Researcher: The target is a phage tail protein: MATTCRTADGDMLDSLCYHVYGHLLGCVEATLDANPGLADEQQPFRAGLLISFPDMPVVNVEQVRLWD

The starting nanobody, numbered sequentially, is: QVQLVESGGGPVEAGGSLRLSCAASGRTSSINLMAWFRQAPGKEREFLSVLSLRLDMTSIADSVKGRFTMSRDPAKITVYLQMNGLKPEDTAVYYCAASRRRLLIHSGRLSAYDDWGQGTQVTVSS

Folding the sequences together gives this model.
Amino acid sequence: MATTCRTADGDMLDSLCYHVYGHLLGCVEATLDANPGLADEQQPFRAGLLISFPDMPVVNVEQVRLWD
Amino acid sequence: QVQLVESGGGPVEAGGSLRLSCAASGRTSSINLMAWFRQAPGKEREFLSVLSLRLDMTSIADSVKGRFTMSRDPAKITVYLQMNGLKPEDTAVYYCAASRRRLLIHSGRLSAYDDWGQGTQVTVSS
């Protein structure tokens, strides 16, 4: 499954990764590696950045969810 | 209390393109996810793509990656499925679905979706 996001003002990469994977083990680093230049962007992000989320192990979404 | 109406299906020749639309009405402010599924004759309903309206985040199934793209109208609760390079194997009824639940974006299970459209037929001839 290929996942992408367009950022809104105030987005943080760790929060976005958590919504994709359900955990943060190695996810931020892998996402930075998959998106050249993203590490240079200041967080919280400005709106309009495009982020591709690499395929990584996810937590089983049917058993574990965090509600906002 | 959410109504979903698909449109844009029909016959198309192999290699062609179609753009499906799904318009939501009713209590649309409660929708968090919108998704596309399809069901070919004699097969189970297959997940294709999901978009989080809250996060503007999209996931697409590997089986159609590179050919199908999901998008939304920023002004209204309408989502699209752009289908390029269509094959006879893509012949199916295409369904729009919506979830009011705050789920992870890769939730492709049928039980995750609360509301379903009637479907639109896509027929790809060789």

Modeller: All structures, and all judgements of whether binding rises, falls or holds, are computed rather than measured.

Researcher: What would you anticipate from Arg102→Thr in the binder's CDR3?

Modeller: A large predicted improvement, making this the reference. Arginine only grazed target Trp67; threonine brushes target His19. The pose shifts: binder Leu103 settles against target Tyr18 and His19, and binder Leu104 trades packing on His19 for a backbone hydrogen bond. Some packing on target Thr3 and Val20 goes. The shorter side chain probably helps by letting the loop reseat.

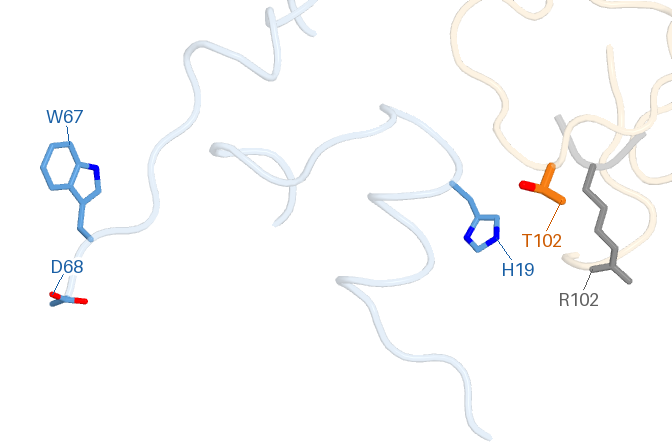
Arg102→Thr near target His19, Trp67 and Asp68, with the old side chain gray, the new orange and target residues blue. These views use one predicted model apiece and draw its polar contacts as dashes; the text goes by what most predictions agree on, which may be fewer bonds.

Researcher: Can Leu103→Gln, next along CDR3, be regarded as beneficial?

Modeller: No, it is predicted to be detrimental. Glutamine keeps leucine's packing on target Tyr18 and His19 and adds a hydrogen bond to Tyr18, so the contacts don't explain the decline.

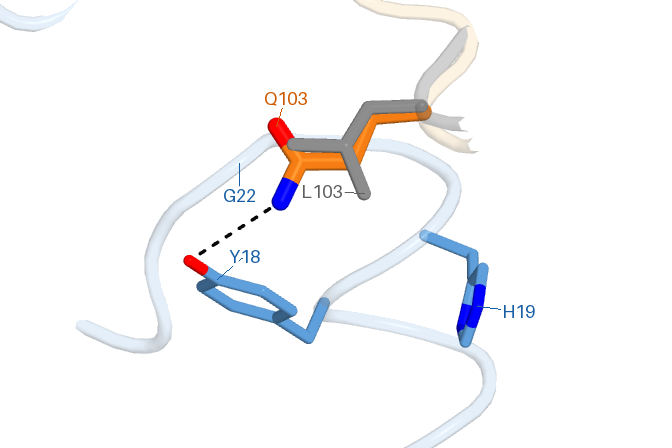
Leu103→Gln with target Tyr18, His19 and Gly22.

Researcher: Should Ser59→Leu in CDR2 be avoided?

Modeller: Yes, predicted binding drops sharply, and no reliable pose emerges. Serine nestles against target Met1 and Thr3, hydrogen-bonding to the latter. Leucine cannot make that bond and may be too bulky.

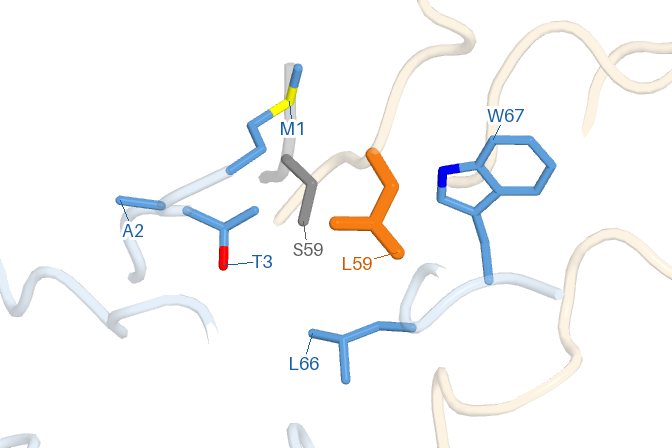
Ser59→Leu with target Met1, Ala2, Thr3, Leu66 and Trp67.

Researcher: Does Leu55→Pro/Leu103→Gln/Ile105→Ala, spanning CDR2 and CDR3, make the binder less sticky?

Modeller: No, stickier in the prediction, and all are carried into the new reference. Proline keeps leucine's packing on the target helix at Leu16 and His19. Glutamine again bonds to target Tyr18. Alanine loses target Gly22 but retains Tyr21 and the backbone bond to Val20. Binder Thr102 gains a backbone bond to His19. No mutation can take sole credit, and glutamine alone was unfavorable.

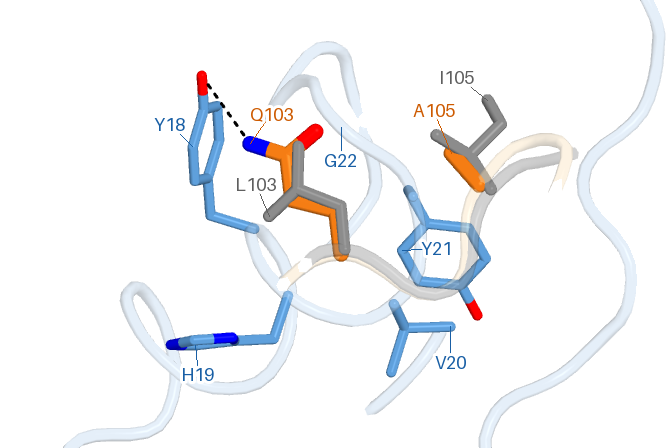
Ile105→Ala and Leu103→Gln with target Tyr18 through Gly22.

Researcher: How does Asp56→Glu/Thr58→Phe/Leu104→Ser, across the same loops, stack up against the reference?

Modeller: Behind it, by prediction. The CDR2 positions keep their backbone bonds to target Arg6 and Thr4. Serine adds hydrogen bonding to target His19 but gives up leucine's packing on Val20. Binder Ala105 switches its backbone bond from Val20 to His19, and binder Gln103 loses its bond to Tyr18. Lost hydrophobic contact may matter, though the mutations aren't separated.

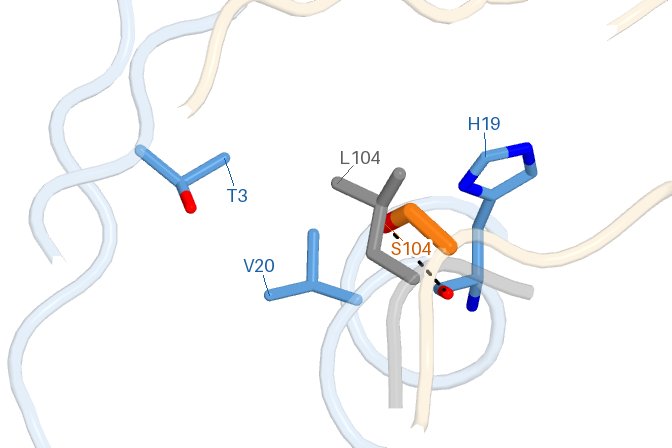
Leu104→Ser with target Thr3, His19 and Val20.

Researcher: What do you expect from Met57→Tyr in CDR2?

Modeller: A steep predicted decline, without a trustworthy pose. Flexible methionine fits among target Cys5, Leu16, His19, Val20 and Phe53. That largely hydrophobic pocket probably cannot accommodate a rigid ring with a polar tip.

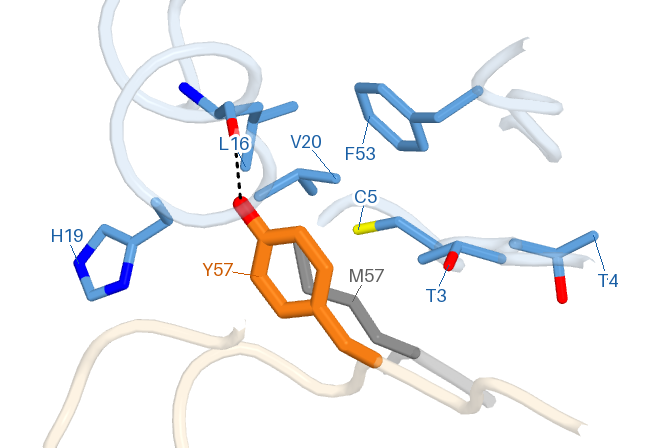
Met57→Tyr with target Cys5, Leu16, His19, Val20 and Phe53.

Researcher: Is the neighboring Thr58→Tyr beneficial?

Modeller: No, it is detrimental in the model. The backbone bond to target Thr4 survives, so the contacts offer no explanation. Threonine's branched side chain generally suits an extended strand, which might contribute.

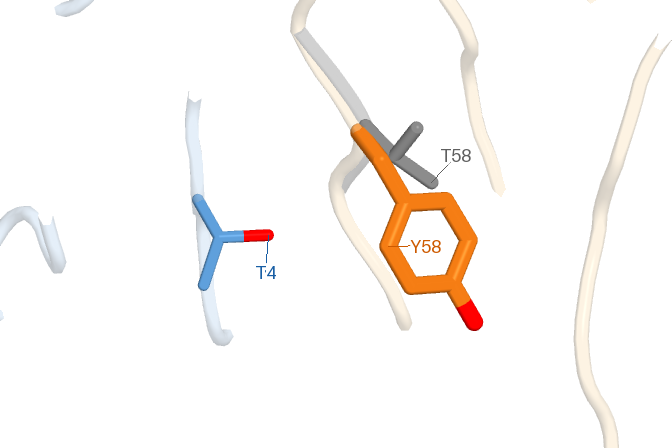
Thr58→Tyr with target Thr4.

Researcher: Is Pro55→Ala in CDR2 one to avoid?

Modeller: Yes, computed binding falls heavily. Proline rests on target Leu16 and His19, whereas alanine makes no lasting contact. Leucine also packed there, suggesting that the position needs more nonpolar surface than a methyl group offers.

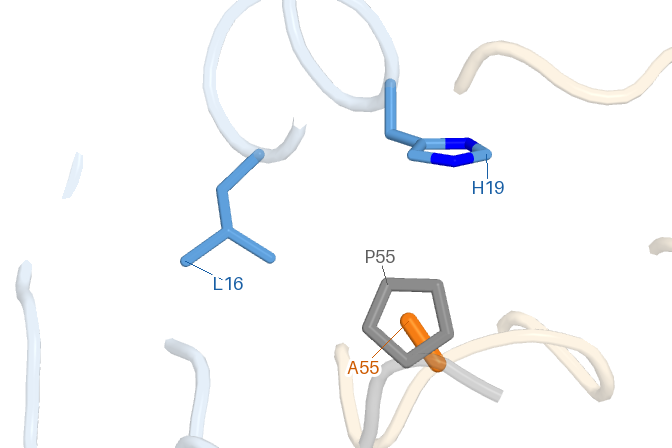
Pro55→Ala with target Leu16 and His19.

Researcher: With Arg54→His/Asp56→Gly/Ser59→Glu, all in CDR2, is the binder less sticky?

Modeller: Yes, much less in the prediction, and the pose becomes uncertain. Arginine only skimmed target His19, but aspartate's backbone paired with target Arg6, and serine bonded to target Thr3. Glycine could loosen the strand and glutamate could crowd serine's site; either might be responsible.

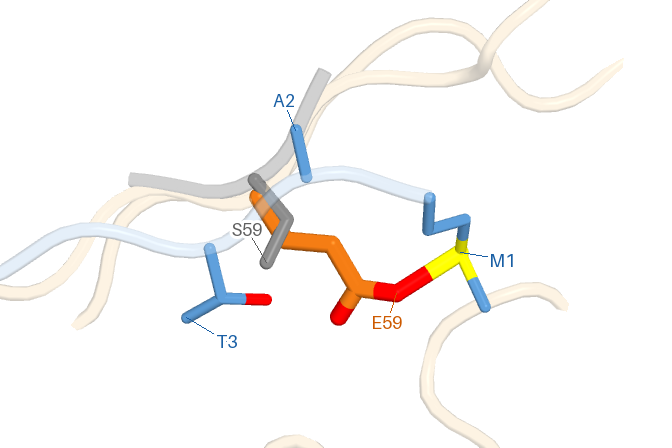
Ser59→Glu with target Met1, Ala2 and Thr3.

Researcher: How does Gln103→Tyr in CDR3 compare with the reference?

Modeller: It is predicted to trail. Tyrosine still touches target His19 but loses both the packing and the hydrogen bond with target Tyr18. The ring seems to fit this edge of the helix less well.

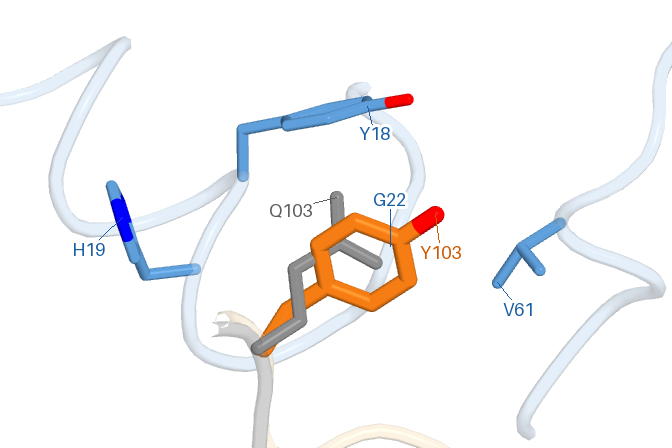
Gln103→Tyr with target Tyr18, His19, Gly22 and Val61.

Researcher: What outcome would you anticipate for Met57→Ile in CDR2?

Modeller: A predicted improvement, so it becomes the reference. Isoleucine keeps target Cys5 and Val20 while giving up Leu16, His19 and Phe53. Fewer contacts don't explain a gain, but a compact, branched side chain may steady the strand and cost less to immobilize.

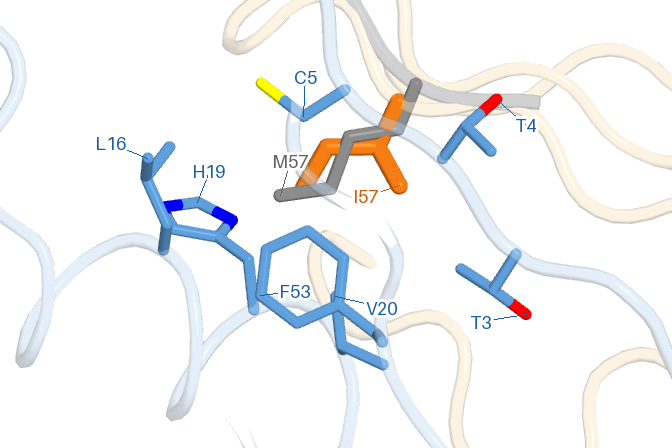
Met57→Ile with target Cys5, Leu16, His19, Val20 and Phe53.

Researcher: Does Arg54→Thr in CDR2 benefit engagement?

Modeller: No, it is expected to harm it. In the current reference, arginine forms a salt bridge with target Asp11. Threonine, short and uncharged, merely brushes target His19, so the lost charge pair is the likely cause.

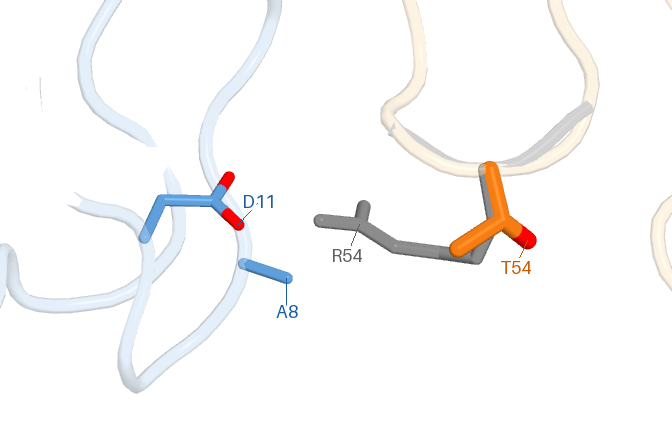
Arg54→Thr with target Ala8 and Asp11.

Researcher: Should the adjacent Pro55→Asn be avoided?

Modeller: Yes, modelled binding drops greatly. Asparagine still touches target Leu16 and replaces packing on His19 with a hydrogen bond. However, binder Arg54 loses its salt bridge and binder Asp56 its backbone bond to target Arg6. Proline may help hold those neighbors in place.

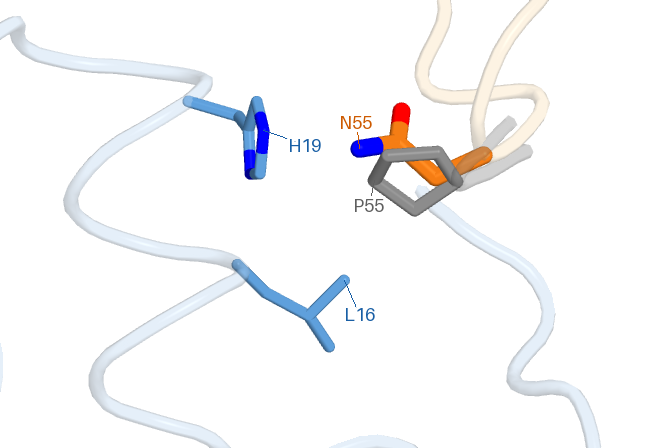
Pro55→Asn with target Leu16 and His19.

Researcher: Does Asp56→Thr in CDR2 reduce stickiness?

Modeller: Yes, in the prediction. The backbone bond to target Arg6 gives way to glancing contact with Cys5 and Arg6, and binder Gln103 loses its bond to target Tyr18. Aspartate may better support the local backbone shape, and its charge suits the nearby arginine.

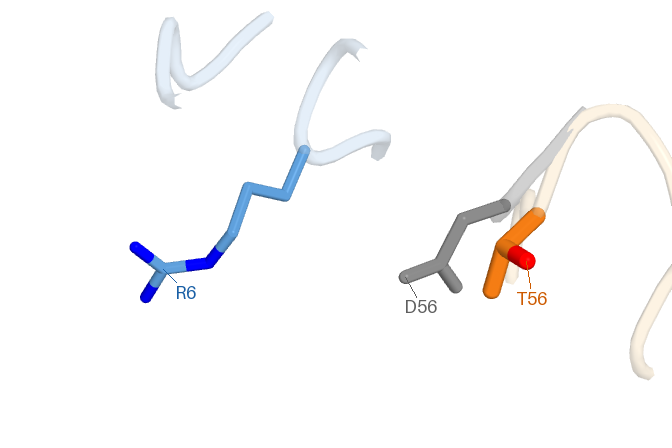
Asp56→Thr with target Arg6.

Researcher: Where does Arg54→Ser/Ile57→Tyr/Ala105→Val, in CDR2 and CDR3, stand against the reference?

Modeller: Far behind in the computation, with no dependable pose. Serine removes the charge that paired with target Asp11, tyrosine puts a ring against target Cys5 and Val20, and valine adds bulk beside target Tyr21. Tyrosine alone disrupted an earlier reference, making it a likely contributor.

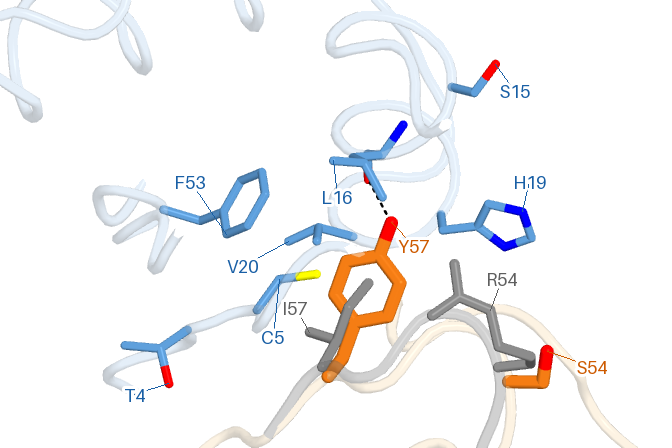
Ile57→Tyr and Arg54→Ser with target Cys5, Leu16, His19, Val20 and Phe53.

Researcher: What would you expect of Leu104→Phe in CDR3?

Modeller: A large predicted decline. Phenylalanine keeps the contacts with target His19 and Val20 and even reaches Thr3. But binder Gln103 stops packing on His19, and binder Ala105 loses its backbone bond to Val20. The ring probably wedges the loop away from the helix.

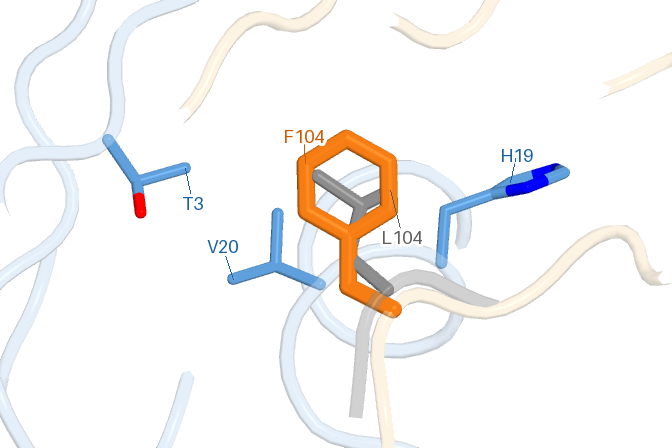
Leu104→Phe with target Thr3, His19 and Val20.

Researcher: Can Thr58→Ile/Gln103→Phe/Leu104→Tyr, in CDR2 and CDR3, be considered beneficial?

Modeller: No, the prediction is unfavorable. Isoleucine keeps the backbone bond to target Thr4. Phenylalanine leaves target Tyr18 and Gly22, lying on His19 and Val20, while tyrosine only grazes His19. Binder Asp56 gains packing on target Arg6, but binder Ile57 loses its packing on Val20, and Ala105 its bond there. The paired rings may distort CDR3, though neither is isolated.

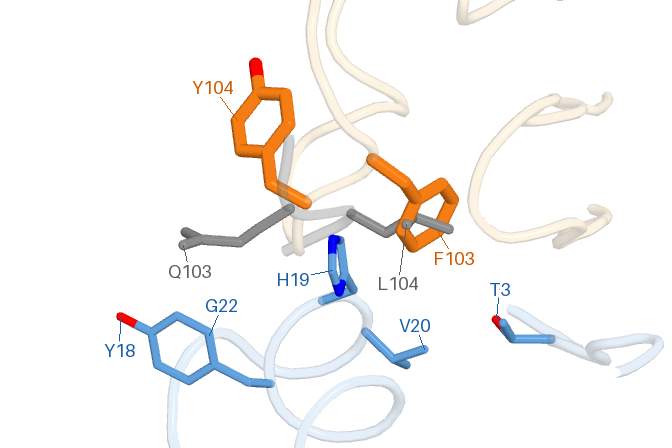
Gln103→Phe and Leu104→Tyr with target Thr3, Tyr18, His19, Val20 and Gly22.

Researcher: Would you avoid Ile57→His in CDR2?

Modeller: Yes, predicted binding plunges and no convincing pose is found. Like tyrosine, histidine brings a rigid ring with polar atoms to target Cys5 and Val20, where aliphatic side chains appear to fit better.

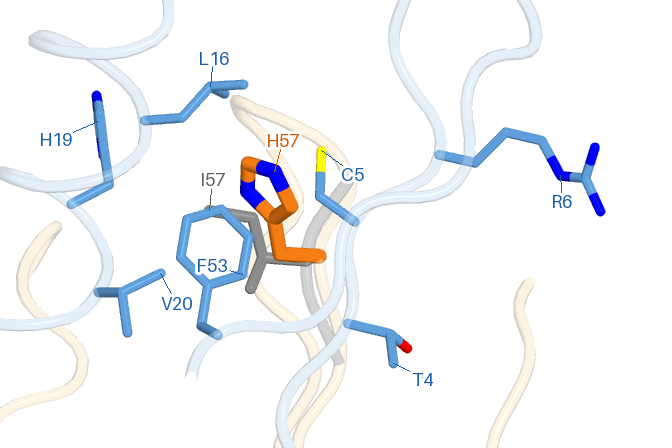
Ile57→His, laid onto the earlier design's pose, with target Cys5, Leu16, Val20 and Phe53.

Researcher: Does Thr58→Asn in CDR2 leave the binder less sticky?

Modeller: Yes, according to the model. The backbone bond to target Thr4 again persists, so the contacts don't reveal why. Asparagine is generally less suited to strands than threonine, which may play a part.

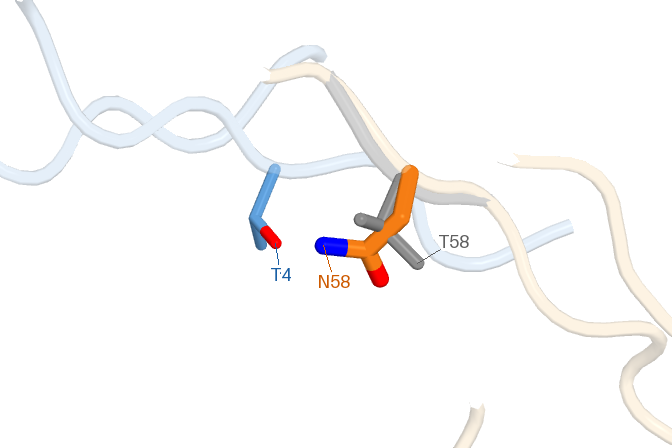
Thr58→Asn with target Thr4.

Researcher: Which design is best overall?

Modeller: The one carrying Leu55→Pro/Met57→Ile/Arg102→Thr/Leu103→Gln/Ile105→Ala. It has a confidently modelled interface and is predicted to bind far better than the starting nanobody.

Its sequence is: QVQLVESGGGPVEAGGSLRLSCAASGRTSSINLMAWFRQAPGKEREFLSVLSLRPDITSIADSVKGRFTMSRDPAKITVYLQMNGLKPEDTAVYYCAASRRTQLAHSGRLSAYDDWGQGTQVTVSS

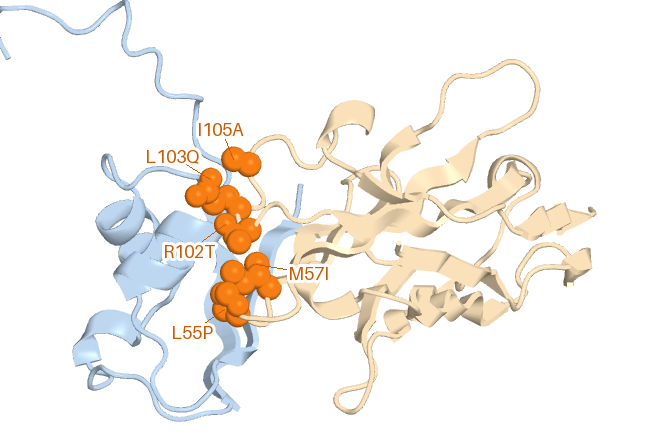
The final complex, with the target pale blue, the binder pale orange and the changed side chains as orange spheres.

Researcher: What does this target want from a binder?

Modeller: The predictions favor backbone pairing along the target's N-terminal strand: binder Asp56, Thr58 and Ile60 with target Arg6, Thr4 and Ala2. Small, polar binder Ser59 bonds to target Thr3, while framework Phe47, Asp62 and Lys65 meet target Met1 and Ala2. In CDR2 they also favor a positive charge at 54 for target Asp11, proline at 55 against target Leu16 and His19, and compact, hydrophobic isoleucine at 57 against target Cys5 and Val20.

CDR3 does best lying close along the end of the target helix, with short threonine at 102 and the backbones of Leu104 and Ala105 bonded to target His19 and Val20. Binder Gln103 reaches target Tyr18, though it is supported only in combination.

The predictions disfavor aromatic rings at binder positions 57, 58, 103 and 104, bulk at 59, and alanine or asparagine at 55. An added contact seems worth little if it disturbs the neighboring backbone bonds.